Shaping a minibinder for eIF2α

The surface this binder covers is a patch of strands and loops, where methionines and tyrosines lie among charged side chains. It belongs to eukaryotic translation initiation factor 2 subunit alpha (eIF2α).

Target sequence: MSTTSCRFYESKYPDVDDLVMVNVKQIQEMGAYVQLLEYNNIEGMILLSELSRRRIRSIQKLIRIGRNEVVVVLRVDKEKGYIDLSKRRVSPEDIIKCEDRFNKSKAVHSILRNVAEKHNIPLEELYTLIGWPLYRKYGHAYDAFKFAIINSESVFEGLYHSNPQVIQDLILQITRRLTPQAVKIRADVEVTCFGYDGINAVKQALKAAEAKNSKDVLIKVKLVAPPLYVVTTNTLDKKLGIQTLEEALEEIEKSIVSSGGEFTVKMRPKAVSEVDELELQALMQRMERENEEKSGDDESDESDESDDE

Starting binder, 66 residues: MTEEERELYRKLVRFLAKVLEELAEGDSSESPEQKKVKKYMTGRLIDIYLELLAKLLADDGDDEDR

This is the structural model for those sequences.
């Protein structure tokens, strides 16, 4: 069986001061044994740099066995294979940056691995001939892959594999997996305003969400059952859609609070699946049935056929 | 180095010696993966221990003699 494993980057070891993603395998008093996920699971150790003054325990509580952690490289001994790492020196901004890069590198890895497995070729061969050259040329191969959706001939110019079907399948996988697909983003909120004109205050607050409409993100607000509302959009950019709905929620909150109302987020903006939408529809049908029963309409309340599940 | 730094290195050396002793107390029930982890950590901690000892000995006013 050909190897299906390979490091993400051309260098076999990270450089000092690099941010890397590791998985924690064992924790000891002086250090934690880890594997560097981007470097084909090579070994490393997180150092507890404050051991001498009994601050060791607080560092151990920052990490957990089996979890992925962002760490910075302190020292690399290539001859003995020792890599010393630090969790303490990692800022929240460093974590975001490293996670973003790691996710892009994983996407590239997944695409290359799929093609390598299909053609029964070593994954390192595909990295050597295609992946790492693109990392060098574009800074990150993910950016090359995104550009290849638009102009694959320019991206793969000068790159060669003895089996021409390999590059053709690579282009196909890139196009299928990285072409933007519209996703539905949904947030669930409760909006109330108790007062003489509270219904208008709620309507005004919900209209304030539409101030965040753009050509790329169209926001829709739907009543489920008072006080529950659903804020949705369909977008090609998941991150932009989530951010836009977060801003829309802030506008709703500002408007309703200024009118003396209350605002509660039941579900923050997130991408939703078909199963999630079916669950919402079932809730709305149940709420409609309960409203019909509560209104006590005289004509049809004895013919209770609205038993739905 | 200062006397505070020297005392810190001495504390760290004593702590490392204790940790290395505990690692050496393994038994035959260890899995191959546990043995691999133990080998890596013991090897790296020995190197750290020796580096700290070398720093303590060099700070004793040692000059570059022949």
């Amino acid at each position: 069986m050909s190897t299906t494993s390979c490091r993400f980057y051309e260098s076999k070891y990270p450089d000092v001061d690099d941010l890397v993603m590791v998985n924690v395998k064992q924790i000891q008093e002086m250090g934690a044994y880890v594997q560097l996920l981007e470097y084909n699971n090579i070994e490393g150790m997180i150092l507890l740099s404050e051991l001498s003054r009994r601050r060791i325990r607080s560092i151990q509580k920052l990490i957990r066995i089996g979890r992925n952690e962002v760490v910075v490289v302190l020292r690399v001994d290539k001859e003995k294979g020792y890599i010393d790492l630090s969790k303490r020196r990692v800022s929240p901004e460093d974590i975001i940056k490293c996670e973003d890069r790691f996710n892009k590198s994983k996407a590239v890895h997944s695409i290359l691995r799929n093609v390598a497995e299909k053609h029964n070729i070593p994954l390192e061969e595909l990295y050597t001939l295609i992946g790492w050259p693109l990392y060098r040329k574009y800074g990150h191969a993910y950016d090359a892959f995104k550009f290849a959706i638009i102009n694959s001939e320019s991206v793969f110019e000068g790159l060669y594999h003895s089996n021409p079907q390999v590059i053709q399948d690579l282009i196909l996988q890139i196009t299928r997996r990285l072409t933007p697909q519209a996703v539905k983003i949904r947030a669930d909120v409760e909006v109330t305003c108790f007062g003489y004109d509270g219904i208008n205050a709620v309507k005004q607050a919900l209209k304030a969400a539409e101030a965040k409409n753009s050509k790329d993100v169209l926001i829709k607000v739907k009543l489920v059952a008072p006080p529950l509302y659903v804020v949705t959009t369909n977008t090609l950019d998941k991150k932009l859609g989530i951010q836009t709905l977060e801003e829309a929620l802030e506008e709703i909150e500002k408007s309703i609070v200024s009118s003396g109302g209350e605002f509660t987020v039941k579900m923050r903006p997130k991408a939703v699946s078909e199963v999630d939408e079916l669950e919402l529809q079932a809730l709305m049908q149940r709420m409609e049935r309960e409203n019909e029963e509560k209104s006590g309409d005289d004509e049809s309340d004895e013919s209770d056929e609205s038993d739905d599940e | 180095m200062t006397e505070e730094e020297r005392e810190l290195y001495r504390k760290l050396v004593r702590f490392l010696a204790k940790v290395l002793e505990e690692l050496a107390e393994g038994d035959s029930s260890e899995s191959p993966e546990q043995k691999k982890v133990k080998k890596y950590m013991t090897g790296r901690l020995i190197d750290i221990y020796l580096e700290l000892l070398a720093k303590l000995l060099a700070d004793d006013g040692d000059d570059e003699d022949r």

Two binder helices meet the patch. The first lies against target M30 and L51, while the second crosses the strands bearing target Y33, M45 and Y82. Each trial applies one or more swaps to the best design so far. All structures and outcomes here are computed, not measured in a laboratory.

Do L8→N, F15→W, Y40→D and M41→D together push the modelled affinity up or down?

Prediction: Far down, and the binder finds no reliable placement. Its second-helix residues Y40 and M41 normally pack around target Y33. Short, charged aspartates probably make poor substitutes there, though the two first-helix swaps may share the blame.

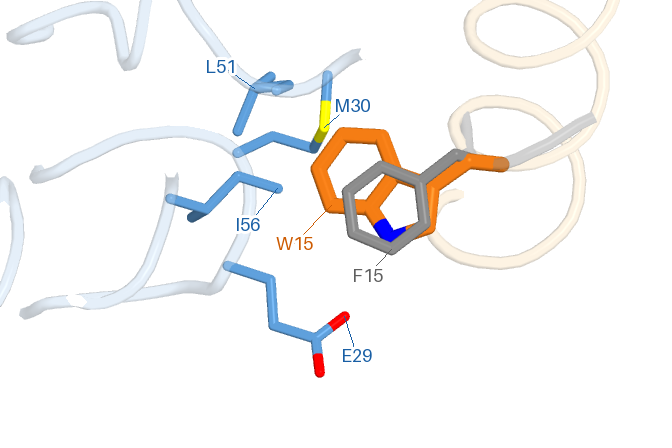
F15→W near target E29, M30, L51 and I56, with the old side chain gray, the new one orange and target residues blue. Throughout, dashed lines are the polar contacts of just the one model drawn; the text counts only contacts that most of the models share.

What's the likely effect of E51→W?

Prediction: Likely a large loss in binding. On the binder's second helix, E51 forms a salt bridge, a pairing of opposite charges, with target R75. With tryptophan, the docking becomes uncertain. The bulky ring may be the trouble, since this swap cannot separate added size from lost charge.

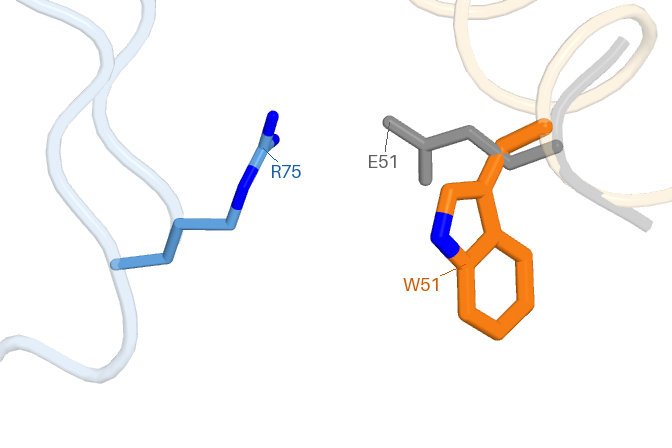
E51→W beside target R75.

With L8→D, Y40→N, G43→S and R44→Q, is the expected binding stronger or weaker?

Prediction: Much weaker, with no dependable bound arrangement. Binder Y40 ordinarily lies against target Y33 and Y82, and binder R44 pairs with target D84. Losing both the ring and the positive charge is a plausible cause.

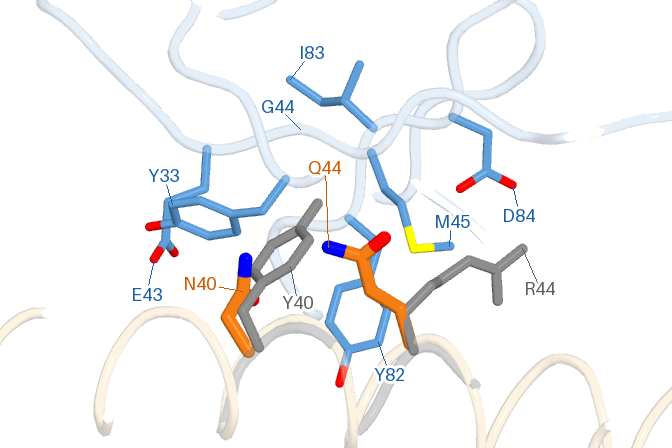
Y40→N and R44→Q with target Y33, M45, Y82 and D84.

Is D27→S a help, a hindrance or neither for predicted binding?

Prediction: Neither, really. This binder loop position has no lasting contact with the target as aspartate or serine. The starting sequence remains the best design so far.

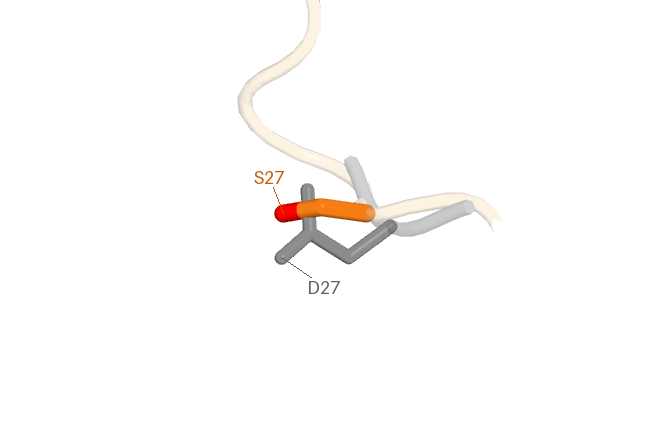
D27→S, with no target residue close enough to draw.

Which way does V37→A move the computed affinity?

Prediction: Up, and the swap is kept. Alanine sits on the second helix against target Q26 and Y33, just as valine does. Nearby, binder Y40 gains a hydrogen bond to the backbone of target E43, and binder M41 trades contact with target G31 for M45. The smaller side chain may let the helix settle more comfortably.

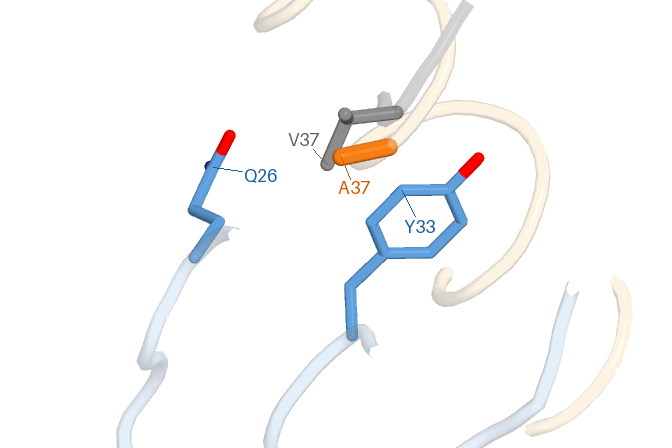
V37→A beside target Q26 and Y33.

What should we expect from A37→Y with Y40→M?

Prediction: Likely a steep drop in binding, and no clear fit emerges. The pair puts a large ring where alanine meets target Q26 and Y33, and removes the binder tyrosine that hydrogen-bonds to the target backbone. Crowding, lost bonds or both could be responsible.

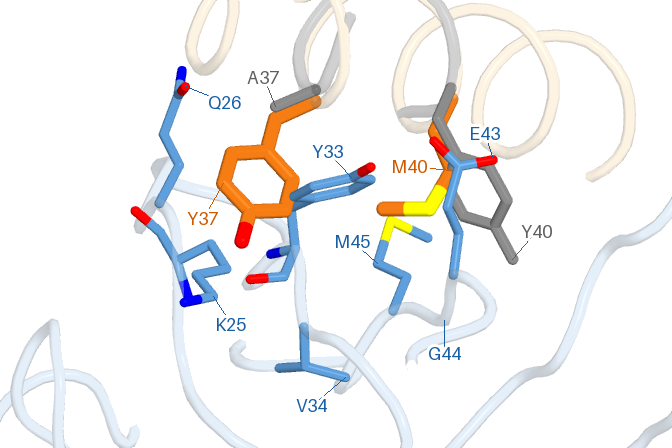
A37→Y and Y40→M with target Q26, Y33, E43 and G44.

Stronger or weaker: which describes modelled binding after V19→L, Y40→H, G43→T and I48→V?

Prediction: Far weaker. The binder shifts to another surface, with its residue 19 leaving target M30 for K146 and F147, and its H40 finding no regular partner. These new contacts probably reflect the loss of the original fit more than the discovery of a useful site.

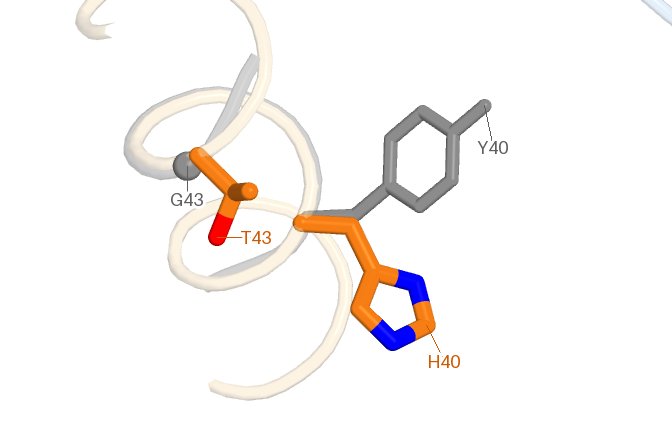
Y40→H and G43→T on the binder.

What's the verdict on L45→F with D47→E: help, hindrance or neither?

Prediction: A help to computed binding, so both second-helix swaps carry forward. Phenylalanine keeps leucine's contacts with target M30 and M45, and methionines generally pack well against aromatic rings. The longer glutamate keeps the salt bridge to target K80 and reaches Y82, although it also nears the negative D77.

Elsewhere, binder L8 gains packing on target L51, while binder Y40 loses its bond to target E43 and binder E51 its bridge to target R75. That bridge therefore seems dispensable. Neither swap can claim the gain alone.

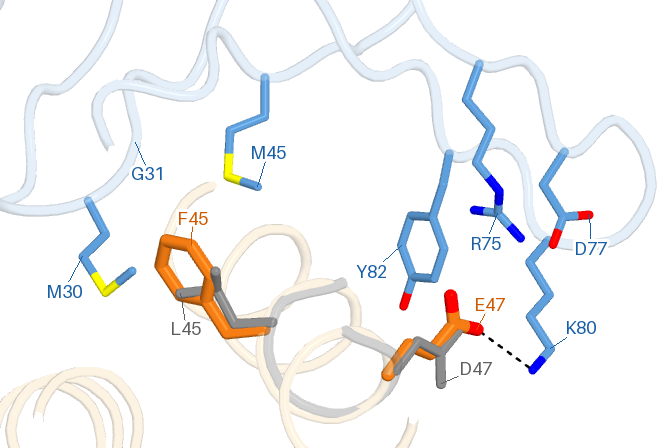
L45→F and D47→E with target M30, M45, D77, K80 and Y82.

Do L12→M and R44→I raise or lower the predicted affinity?

Prediction: They lower it sharply, leaving the binder's position unresolved. Its L12 normally touches target L51, and its R44 lies along target M45 and Y82 while pairing with D84. Isoleucine has neither arginine's reach nor its charge, which may explain much of the loss.

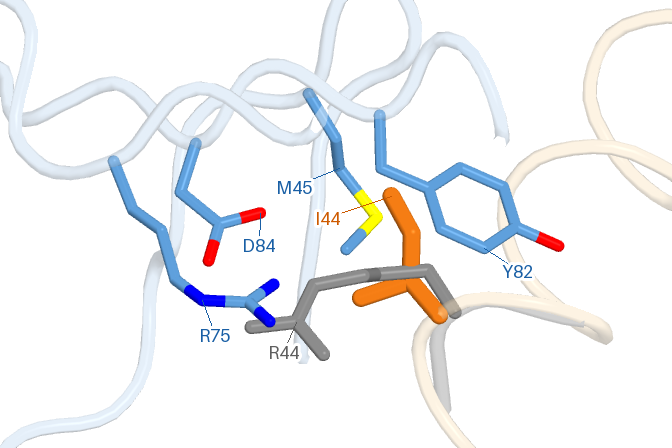
R44→I among target M45, R75, Y82 and D84.

What is K39→R likely to do?

Prediction: Likely no real change in binding. Both side chains are positive, and neither consistently meets the target from this second-helix position. Lysine stays.

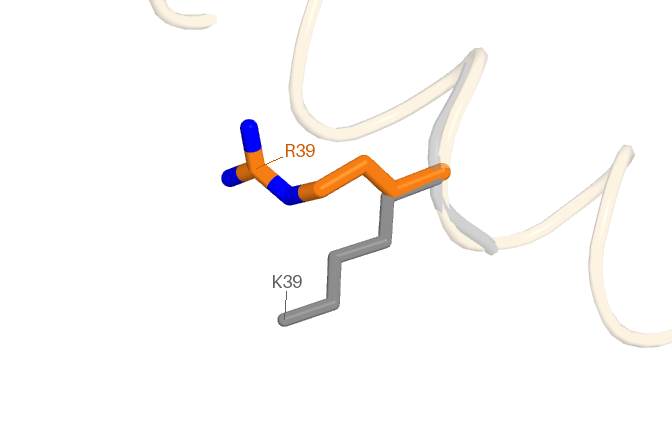
K39→R, with no target residue within drawing distance.

Do L8→E, F15→R, K36→R and D62→G make expected binding stronger or weaker?

Prediction: Stronger, and all four join the best design so far. On the first helix, R15 still packs against target M30 and now forms a salt bridge with E29, an attraction phenylalanine cannot offer. On the second, R36 makes fuller contact with target E43.

Binder V19 also gains contact with target E29, and binder E22 a hydrogen bond to target Q28. The new E8 only grazes target L51, and G62 sits in a loop without lasting contacts. Better charge matching is a reasonable explanation, though no swap is tested alone.

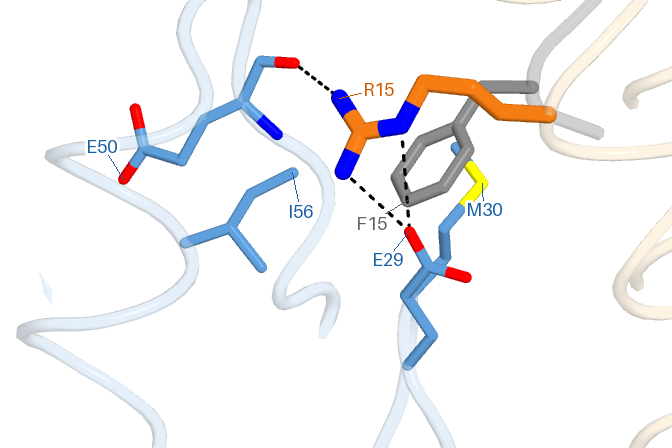
F15→R near target E29, M30, E50 and I56.

Would R15→L, L23→S, M41→L and R44→E help or hinder modelled binding?

Prediction: They hinder it greatly. The binder relocates toward target K146 and I150, giving up its salt bridges to target E29 and D84. In the original arrangement, binder E44 would face the like-charged target D84, so repulsion may contribute.

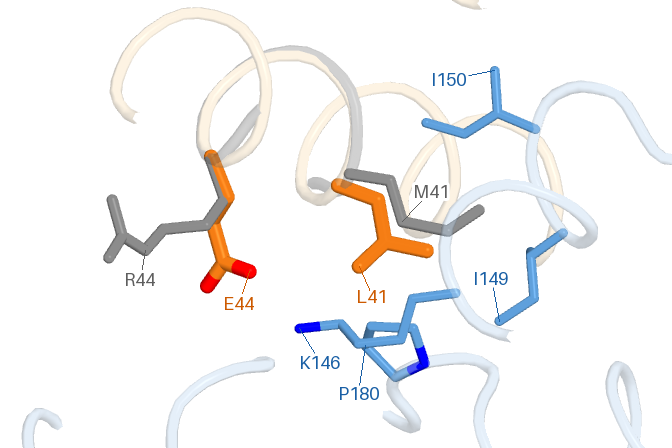
M41→L and R44→E with target K146, I149, I150 and P180.

Does computed affinity go up or down with V19→Y and G43→V?

Prediction: A long way down. Binder V19 nestles against target Q28, E29 and M30, whereas tyrosine merely brushes Q28. Binder L16 loses target M30 and binder E22 loses its hydrogen bond, although binder Y49 picks up M30. The ring may dislodge the first helix, but valine at 43, still just skimming target Y82, could also matter.

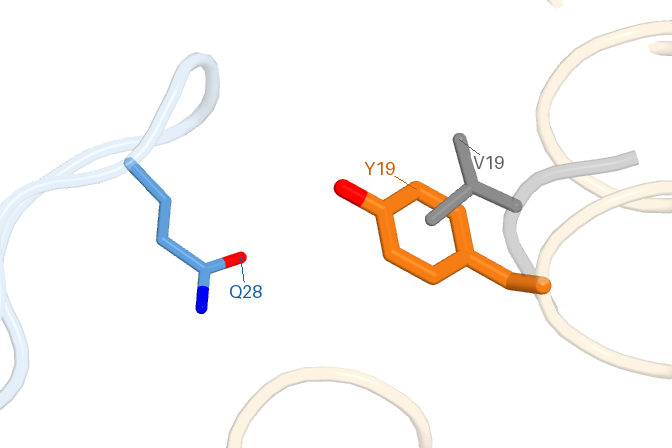
V19→Y beside target Q28.

What's the probable result of L12→K, E21→A, F45→L and E64→D?

Prediction: Likely a loss in binding. Lysine at binder position 12 gives up the hydrophobic contact with target L51, while leucine at 45 still touches target M30 and M45 with a smaller side chain. Binder V19 and E22 also lose their contacts with target Q28. Binder positions 21 and 64 have no steady partners, so reduced packing seems the likelier cause.

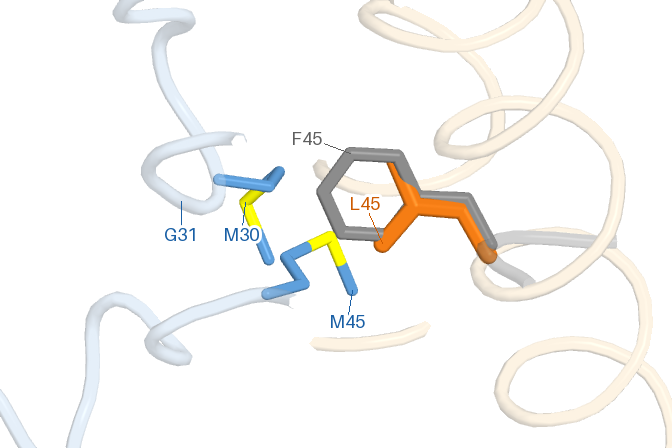
F45→L against target M30, G31 and M45.

Is predicted binding stronger or weaker with E8→I and E33→D?

Prediction: Neither; about equal, and the swaps are not kept. Isoleucine on the first helix packs against target R53, while binder position 33 stays off the interface. An extra contact evidently need not improve a design.

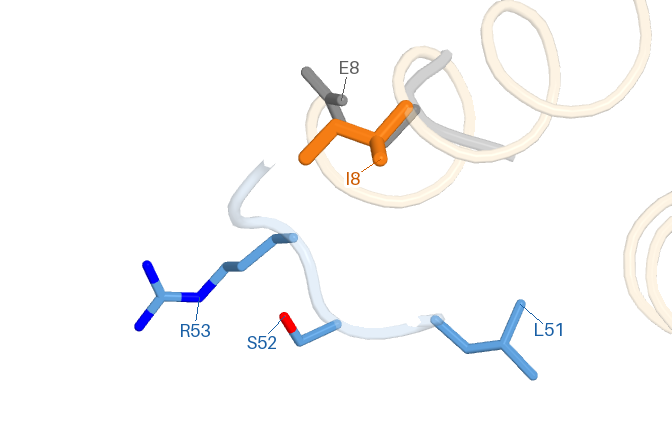
E8→I near target L51, S52 and R53.

How would you judge E8→L, Y40→W, R44→Y and F45→E: help, hindrance or neither?

Prediction: A major hindrance to expected binding, with no convincing complex. The swaps enlarge the ring beside target Y33, remove the positive partner of target D84 and bring a charge to target M30 and M45. Any of these could spoil the fit.

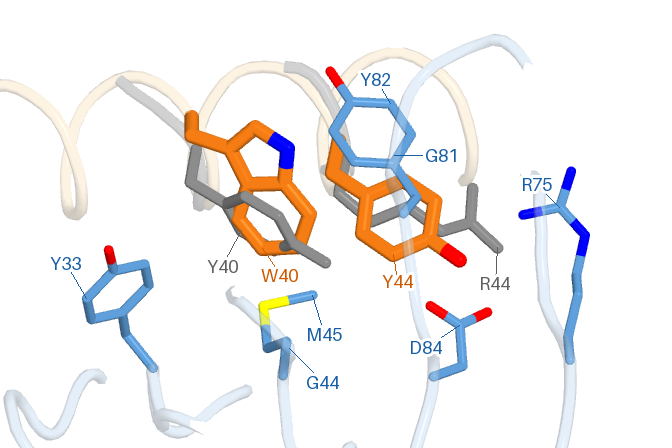
Y40→W and R44→Y with target Y33, M45, Y82 and D84.

Where do Y40→R, G43→V, F45→Y and I48→L send the modelled affinity?

Prediction: Steeply down, and the binder cannot be placed with confidence. Arginine replaces the ring between target Y33 and Y82, and tyrosine adds a polar hydroxyl near the target's methionines. Both may suit these spots poorly, but the four second-helix swaps cannot be disentangled.

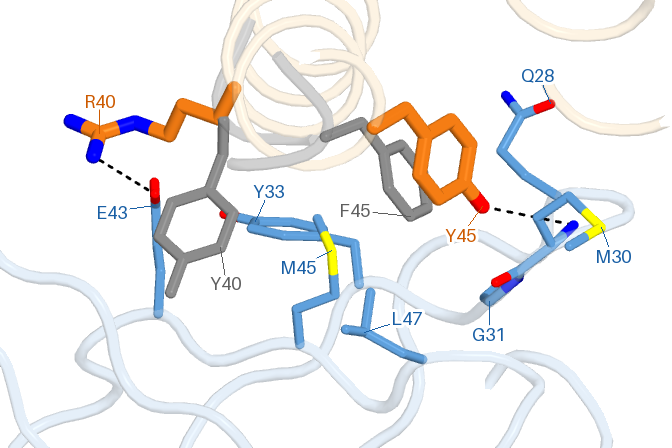
Y40→R and F45→Y with target M30, Y33, E43 and M45.

The best design overall carries L8→E, F15→R, K36→R, V37→A, L45→F, D47→E and D62→G, and is predicted to bind far better than the start.

Final sequence: MTEEEREEYRKLVRRLAKVLEELAEGDSSESPEQKRAKKYMTGRFIEIYLELLAKLLADDGGDEDR

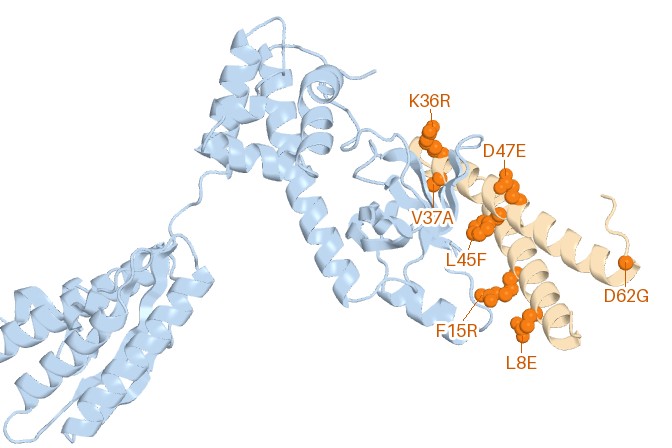
The final complex, with the target pale blue, the binder pale orange and side chains that differ from the start as orange spheres.

So what does this target want? On the binder's second helix, the predictions favor tyrosine at 40, packed against target Y33 and Y82 and hydrogen-bonded to the I83 backbone, and arginine at 44, paired with target D84. Every trial replacing either fares far worse, though always alongside other swaps. Around them, the favored binder has a small alanine at 37, the only gain traced to a single swap, and hydrophobic M41 and F45 over target M45.

On the first helix, the predictions favor moderately sized hydrophobic side chains at 12, 16 and 19, covering target L51 and M30. Opposite charges complete the fit, with binder R15, R36 and E47 meeting target E29, E43 and K80 respectively. The same predictions caution against charges at binder positions 12, 40, 41 and 45, large rings at 19, 37 and 51, and, more tentatively, replacing the glycine at 43.